Engineer: The target is the ribosomal processing cysteine protease Prp from Oscillospiraceae: MICADFFRNEHDRLVGFRITGHAGYADYGEDVCCASVSSAVMLTANTVTEAFKIKADVAVEENEIILRLENDSSEEGDKLILGLLTHLYFLAEEFSGRIKVTVRDN

The starting binder is a nanobody: QVQLQESGGGLVQAGGSLRLSCAASGNERSIFLMGWYRQAPGKEREFVAAINFFQITGYADSVKGRFTISRDNAKNTVYLQMNSLKPEDTAVYYCASIADDYWGQGTQVTVSS

Co-folded model of the target and the binder:
């Protein structure tokens, strides 16, 4: 199961995320869900850092992707991260029982 | 704490329309993603539609093209416009703040043939 944790600050702005729960060894043909999540996450991270030049700490490991905005007042960062949150929620409805989306207070 | 209140349910003939409303109370805005679920007797609750704060929407395949979700951020209210209703749409409709797991009490929609 993939766990997608999204972090909000005291002003209800999204400031980061942590995506975990991949098995570490994905079998081809079974991982359309994992591929869909990974693709959306990397698109979001690259859009934040490269297209919008928003400063963020990004850590990418085999089973974990973390993004944290340096400036937690970024309006553009908030919108981009909410876009990912919304997309992963719709994937969670499509891939029942495979994705858990959670919002946490930072 | 967010409280959600649904309204607008009722009895309608097949092919008709209804508009559901969901008003969120409480001054703390923490609702990133609002949506509608429904549960028919003897069935599991199923996703209907969701909308985020920036107006991005998604729909279940069974309602796509017939239902429209919308959101008025100034009123903290979400709407579900239900057109071309079918008897299969008969259910209790629940409003939800999805990421925070807050649920309304539900409103009954009954579509007669």
């Amino acid at each position: 199961m993939i766990c997608a944790d999204f972090f909000r600050n005291e002003h209800d702005r999204l400031v980061g995320f942590r995506i975990t729960g991949h098995a570490g060894y994905a079998d081809y043909g079974e991982d359309v869900c994992c591929a869909s999540v990974s693709s959306a996450v990397m698109l979001t991270a690259n859009t934040v850092t490269e297209a919008f030049k928003i400063k963020a700490d990004v850590a990418v490991e085999e089973n974990e992707i973390i993004l944290r905005l340096e400036n937690d007042s970024s309006e553009e960062g908030d919108k981009l991260i909410l876009g990912l949150l919304t997309h992963l929620y719709f994937l969670a409805e499509e891939f029942s029982g495979r994705i858990k989306v959670t919002v946490r207070d930072n | 704490q967010v409280q959600l209140q649904e309204s607008g349910g009722g009895l309608v003939q097949a092919g008709g329309s209804l508009r559901l409303s969901c008003a969120a109370s409480g001054n703390e805005r923490s609702i990133f993603l609002m949506g509608w679920y429904r549960q028919a007797p003897g069935k599991e609750r199923e996703f209907v539609a969701a909308i985020n704060f920036f107006q991005i929407t998604g729909y279940a395949d069974s309602v796509k093209g017939r239902f429209t979700i919308s959101r008025d951020n100034a009123k903290n209210t979400v709407y579900l416009q239900m057109n071309s209703l079918k008897p299969e749409d008969t259910a209790v409709y629940y409003c939800a703040s999805i990421a925070d797991d807050y649920w309304g009490q539900g409103t009954q929609v009954t579509v007669s043939s």

How does it sit?

Analyst: Every structure and outcome here is a prediction, with no affinity measurement behind it. Numbering runs sequentially along each chain, not by an antibody scheme.

The nanobody covers a target helix and the neighbouring strands. Its CDR2 residues F54, N52 and A50 follow that helix from K79 to F90, while framework Y37 and F47 meet the target's Y89 and E93. Binder L33 and I98 also touch Y89. In CDR1, F32 nestles among the target's R8, L14, L82 and V103, and CDR3's D100 forms a salt bridge with R8.

Engineer: Is I56V+I98M predicted to strengthen or weaken binding?

Analyst: Predicted to strengthen it, so this becomes the reference, the best design so far. Binder position 56 still grazes the target's T86, and methionine replaces isoleucine against Y89. Its flexible chain may suit that ring, but the contacts show no clear cause.

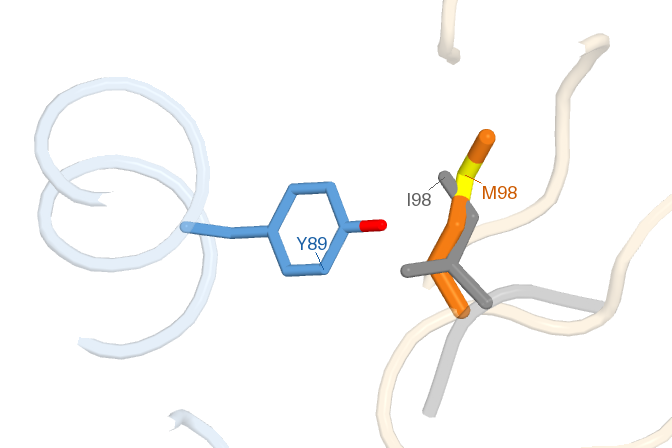
I98M beside target Y89, with the old side chain gray, the new one orange and target residues blue. These views use one predicted model apiece and draw its polar contacts as dashes; the text follows the consensus of the predictions, so the two can differ.

Engineer: Relative to the reference, would F53Y+F54E be expected to raise or lower binding?

Analyst: It is expected to raise it, and both swaps carry forward. Binder Y53 only brushes the target's L82, as phenylalanine did, and E54 keeps the contacts with K79 and L82. An acid may suit the nearby lysine, though no salt bridge appears.

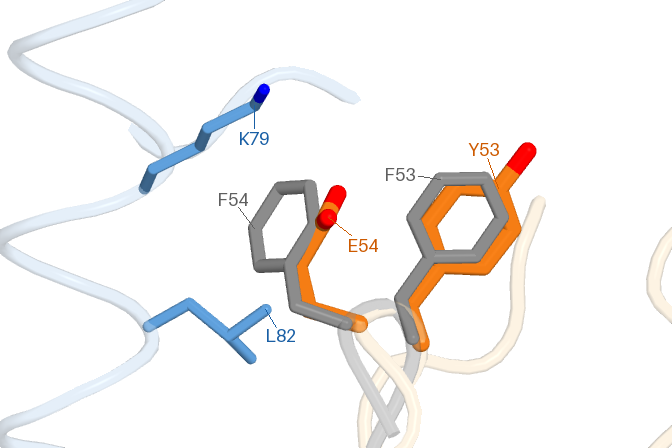
F53Y+F54E with target K79 and L82.

Engineer: Should F32V+Y53R go into affinity maturation?

Analyst: Optional; predicted binding seems unaffected, so the reference stays. The binder's small V32 gives up the ring's contacts with target R8, D12, L14, L82 and V103, reaching only L85. R53 gains a salt bridge to target D78, which may offset that loss.

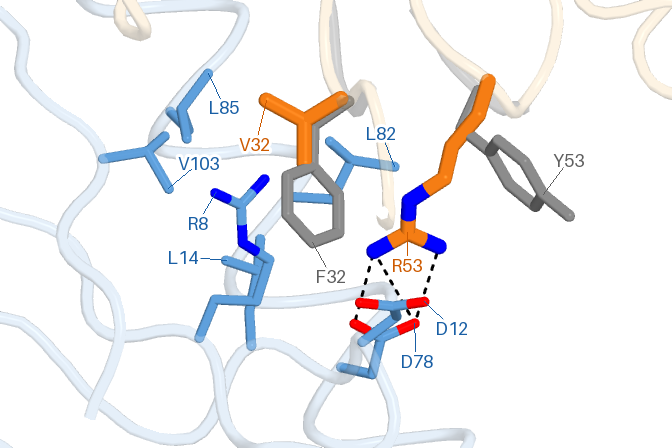
F32V+Y53R with target R8, L14, D78, L82, L85 and V103.

Engineer: Does M98T+A99V hold onto the target as well as the reference?

Analyst: Yes, just as well in the prediction, and neither swap is kept. Binder T98 only skims the target's Y89, where methionine lay against it. V99 preserves alanine's backbone hydrogen bond to target V103, a link that needs no particular side chain.

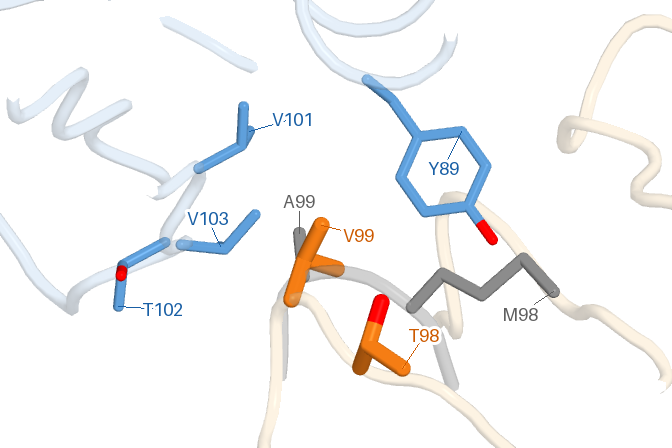
M98T+A99V with target Y89, V101, T102 and V103.

Engineer: Would you expect L33F+Y53I to loosen the hold?

Analyst: Yes, it is expected to loosen. Binder F33 adds the target's T86 and F90 to leucine's L85 and Y89, and I53 settles against L82. However, the binder's F32 loses R8 and L82, so the larger ring may displace its neighbour.

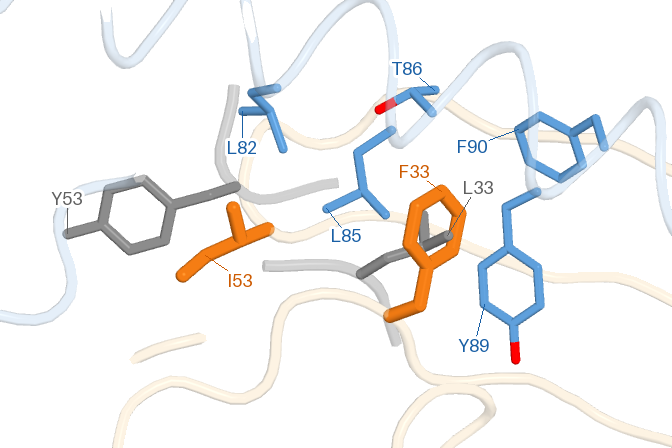
L33F+Y53I with target L82, L85, T86, Y89 and F90.

Engineer: Is L33I+M98T predicted to strengthen or weaken binding?

Analyst: Predicted to strengthen it, making this the reference. Binder I33 keeps the target's L85 and Y89 and adds T86. T98 trades methionine's packing for side-chain and backbone hydrogen bonds to Y89, and the binder's S30 gains bonds to R8 and D12. T98 brought no predicted gain alongside A99V, so its value may depend on its neighbours.

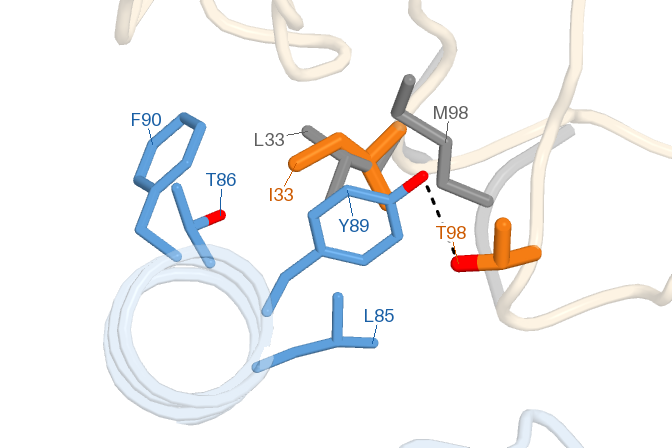
L33I+M98T with target L85, T86, Y89 and F90.

Engineer: Would S30D+T98Y be expected to raise or lower binding?

Analyst: It is predicted to lower it sharply. Binder D30 forms a salt bridge with target R8 but abandons serine's bonds to D12. Y98 lies against Y89 and bonds to the V101 backbone, yet threonine's bonds to Y89 vanish, as does the backbone link from binder A99 to V103. The new contacts seem poor compensation.

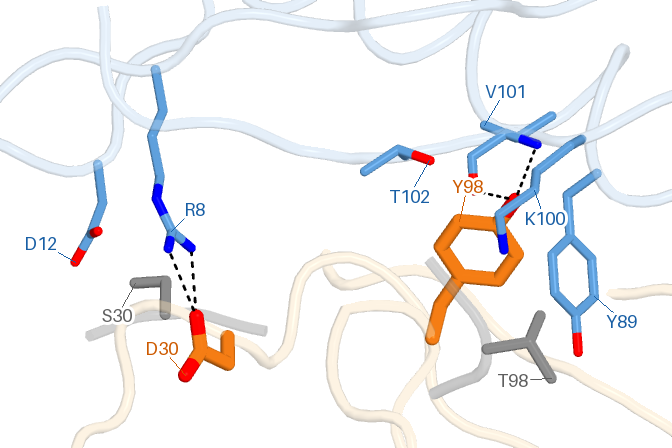
S30D+T98Y with target R8, D12, Y89 and V101.

Engineer: Should F32D+E54F go into maturation?

Analyst: No; it is predicted to undermine binding badly. Binder D32 pairs with target R8 but loses L14 and V103, and a charge probably fits poorly in this largely nonpolar pocket. F54 returns to the starting residue and touches K79 as well as L82.

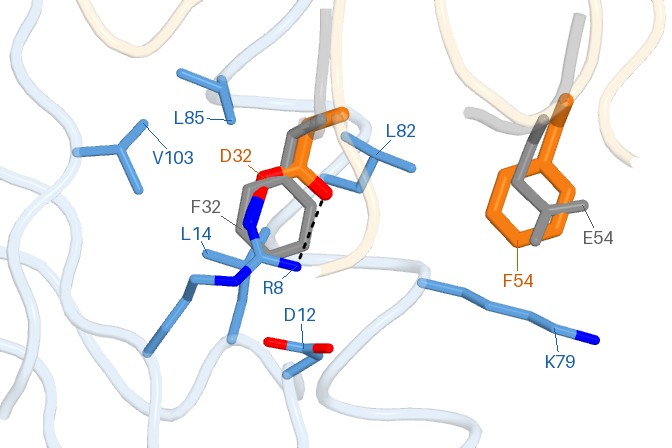
F32D+E54F with target R8, L14, K79, L82 and V103.

Engineer: Does S30D+G58D hold on as well as the reference?

Analyst: No, the modelled hold is far weaker. Binder D30 keeps the backbone bonds but puts a negative charge beside the target's D12, where serine donated a hydrogen bond. D58 presses on target F90, which glycine hardly reached, and the binder's F47 loses that ring.

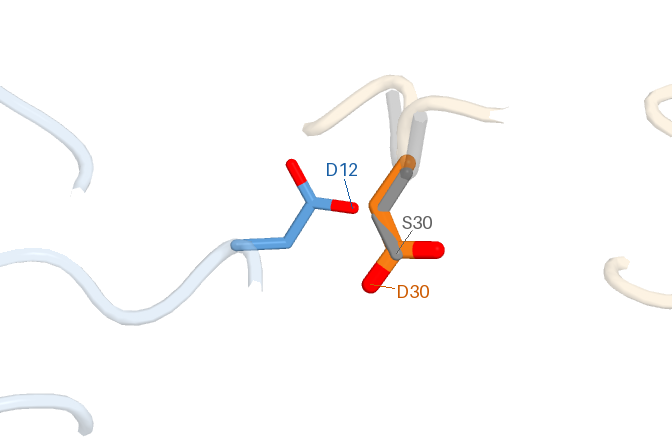
S30D beside target D12.

Engineer: Would you expect R29A+S30D to loosen the hold?

Analyst: Yes, the predicted hold loosens greatly. Despite lying near the target's positive R8, binder R29 makes salt bridges to D12 and D105 and bonds to the N9 backbone. Alanine keeps none of this, and D30 merely brushes R8. The loop apparently loses its polar anchor.

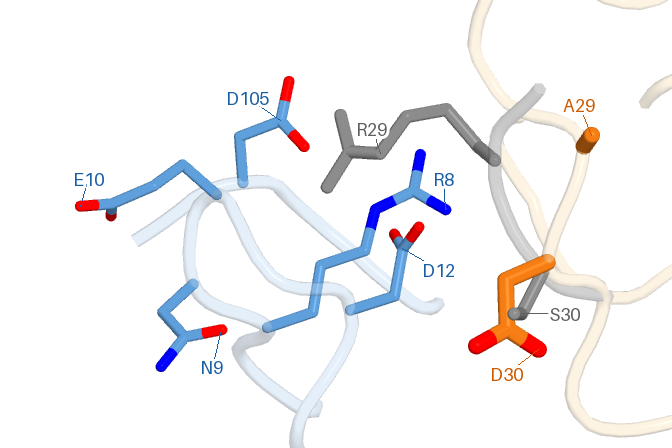
R29A+S30D with target R8, N9, D12 and D105.

Engineer: Is F32L+S97T predicted to strengthen or weaken binding?

Analyst: Predicted to weaken it. Binder L32 retains the target's L14 and V103 but misses R8 and L82, suggesting that leucine underfills the pocket. T97 loses serine's faint contact with Y89.

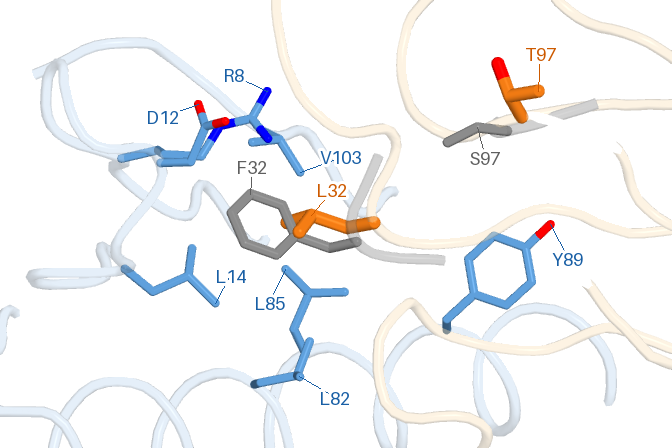
F32L+S97T with target R8, L14, L82, Y89 and V103.

Engineer: Would F32Y+N52D be expected to raise or lower binding?

Analyst: Neither; predicted binding stays about the same, so the reference stands. Binder Y32 preserves the ring's contacts and adds a hydrogen bond to the target's D12 backbone. D52, shaped much like asparagine, still bonds to T86 and also touches L82.

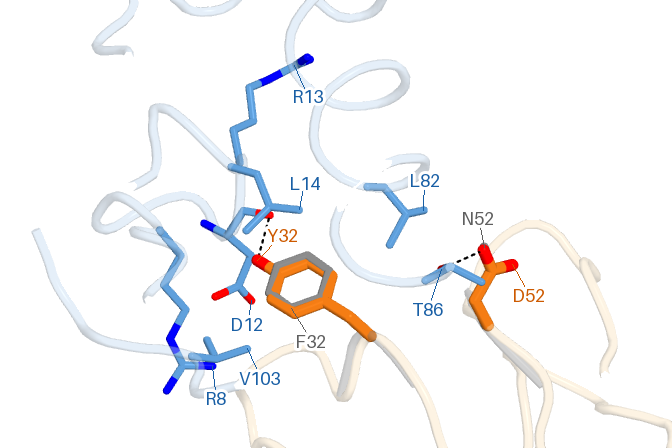
F32Y+N52D with target R8, D12, L14, L82, T86 and V103.

Engineer: Should S30T+Y102K go into maturation?

Analyst: Optional; computed binding seems unaffected, and the reference stays. Binder T30 keeps a hydroxyl and reproduces serine's bonds to target R8 and D12. K102 makes no lasting contact, but the tyrosine only grazed R8.

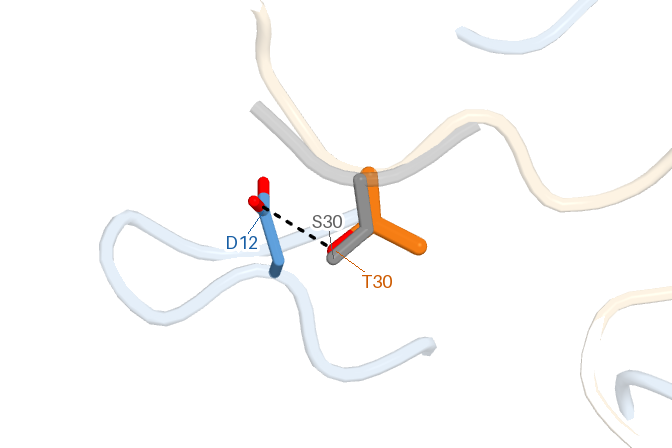
S30T beside target D12.

Engineer: Does I33F+V56L hold on as well as the reference?

Analyst: No, it is predicted to hold on far less well. Binder F33 still meets the target's L85, T86 and Y89, and L56 still meets T86. But the binder's Y37 and A50 lose their contacts with Y89, so the added bulk may disturb the fit along the helix.

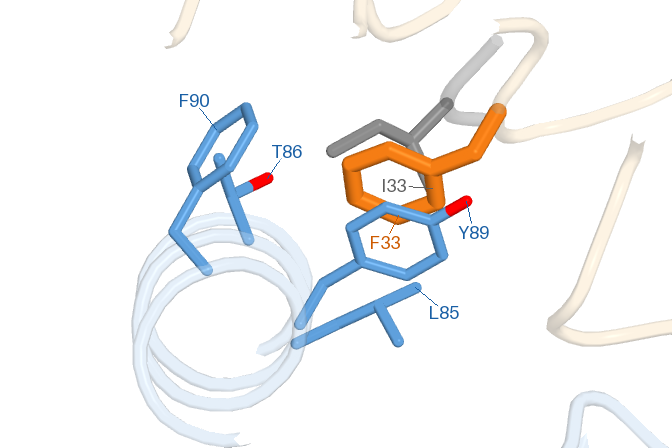
I33F with target L85, T86, Y89 and F90.

Engineer: Would you expect F32V+E54Y to loosen the hold?

Analyst: Yes, it loosens in the prediction. Binder V32 touches the target's L85 and V103 but gives up R8, L14 and L82. Y54 adds K79 and a hydrogen bond to D78. Valine held level when paired with Y53R, so this partner may compensate less well.

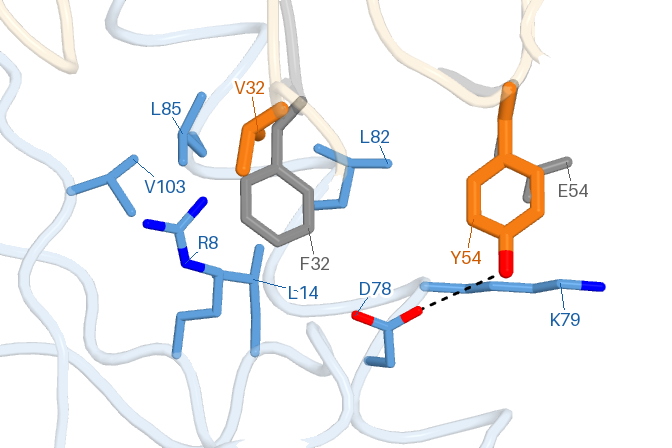
F32V+E54Y with target R8, L14, D78, K79, L82 and V103.

Engineer: Is N52S+G58Y predicted to strengthen or weaken binding?

Analyst: Predicted to weaken it. The binder's shorter S52 touches target T86 but loses the hydrogen bond. Y58 reaches F90 and bonds to E94, while binder F47 again loses F90, perhaps crowded out.

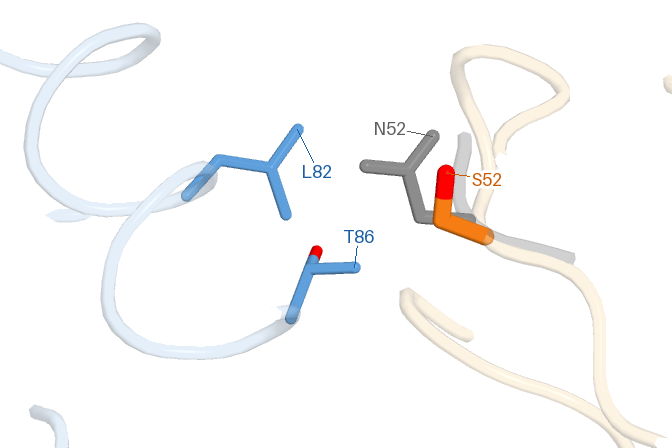
N52S with target L82 and T86.

Engineer: Would G58K+Y102Q be expected to raise or lower binding?

Analyst: It is expected to lower it. Binder Q102 drops a marginal contact with target R8. K58 rests on F90, and the binder's F47 loses that ring, as with every replacement tried at 58. Glycine probably leaves room for the framework to seat.

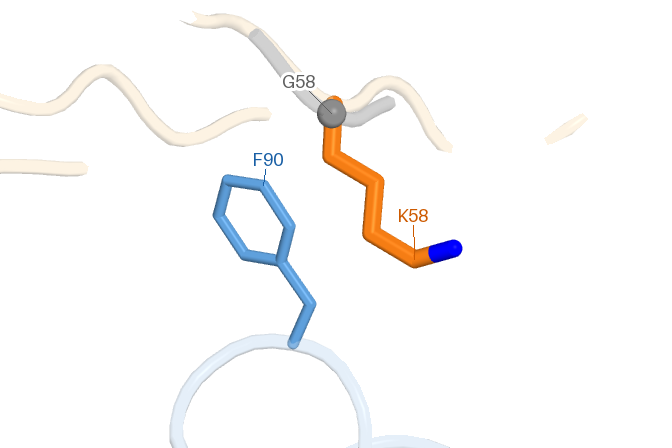
G58K beside target F90.

Engineer: Which design comes out best?

Analyst: The one carrying L33I+F53Y+F54E+I56V+I98T, predicted to bind far better than the start, with a confidently modelled interface: QVQLQESGGGLVQAGGSLRLSCAASGNERSIFIMGWYRQAPGKEREFVAAINYEQVTGYADSVKGRFTISRDNAKNTVYLQMNSLKPEDTAVYYCASTADDYWGQGTQVTVSS

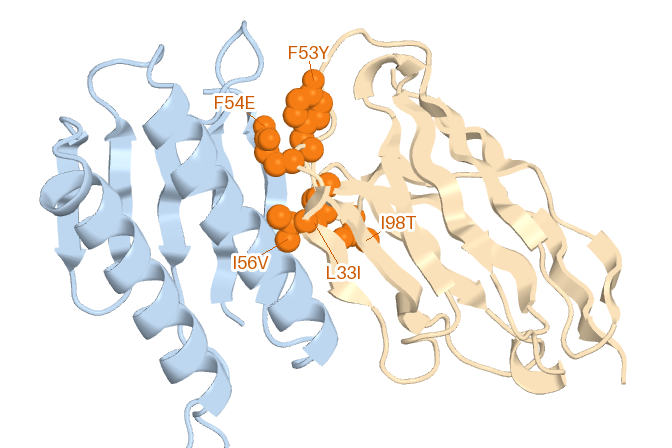
The final complex, with the target pale blue, the binder pale orange and side chains that differ from the start as orange spheres.

Engineer: What does this target want from a binder?

Analyst: Swaps came in pairs, so individual preferences are inferences. The predictions favor an aromatic ring at binder position 32, in the pocket formed by target R8, L14, L82 and V103. Beside it, they favor arginine at 29 and serine or threonine at 30, facing the acidic D12.

Along the target helix, they favor the binder's compact I33, a hydrogen-bonding asparagine or aspartate at 52 for T86, and T98 bonding to Y89. Binder Y37 and F47 should stay against the Y89, F90 and E93 patch, and A99 should keep its backbone link to V103.

Avoid aspartate at binder positions 30 and 32, phenylalanine at 33, and replacing G58. Be wary of tyrosine at 98 too. In these predictions, a new contact seldom helps when it displaces the ones already holding the interface.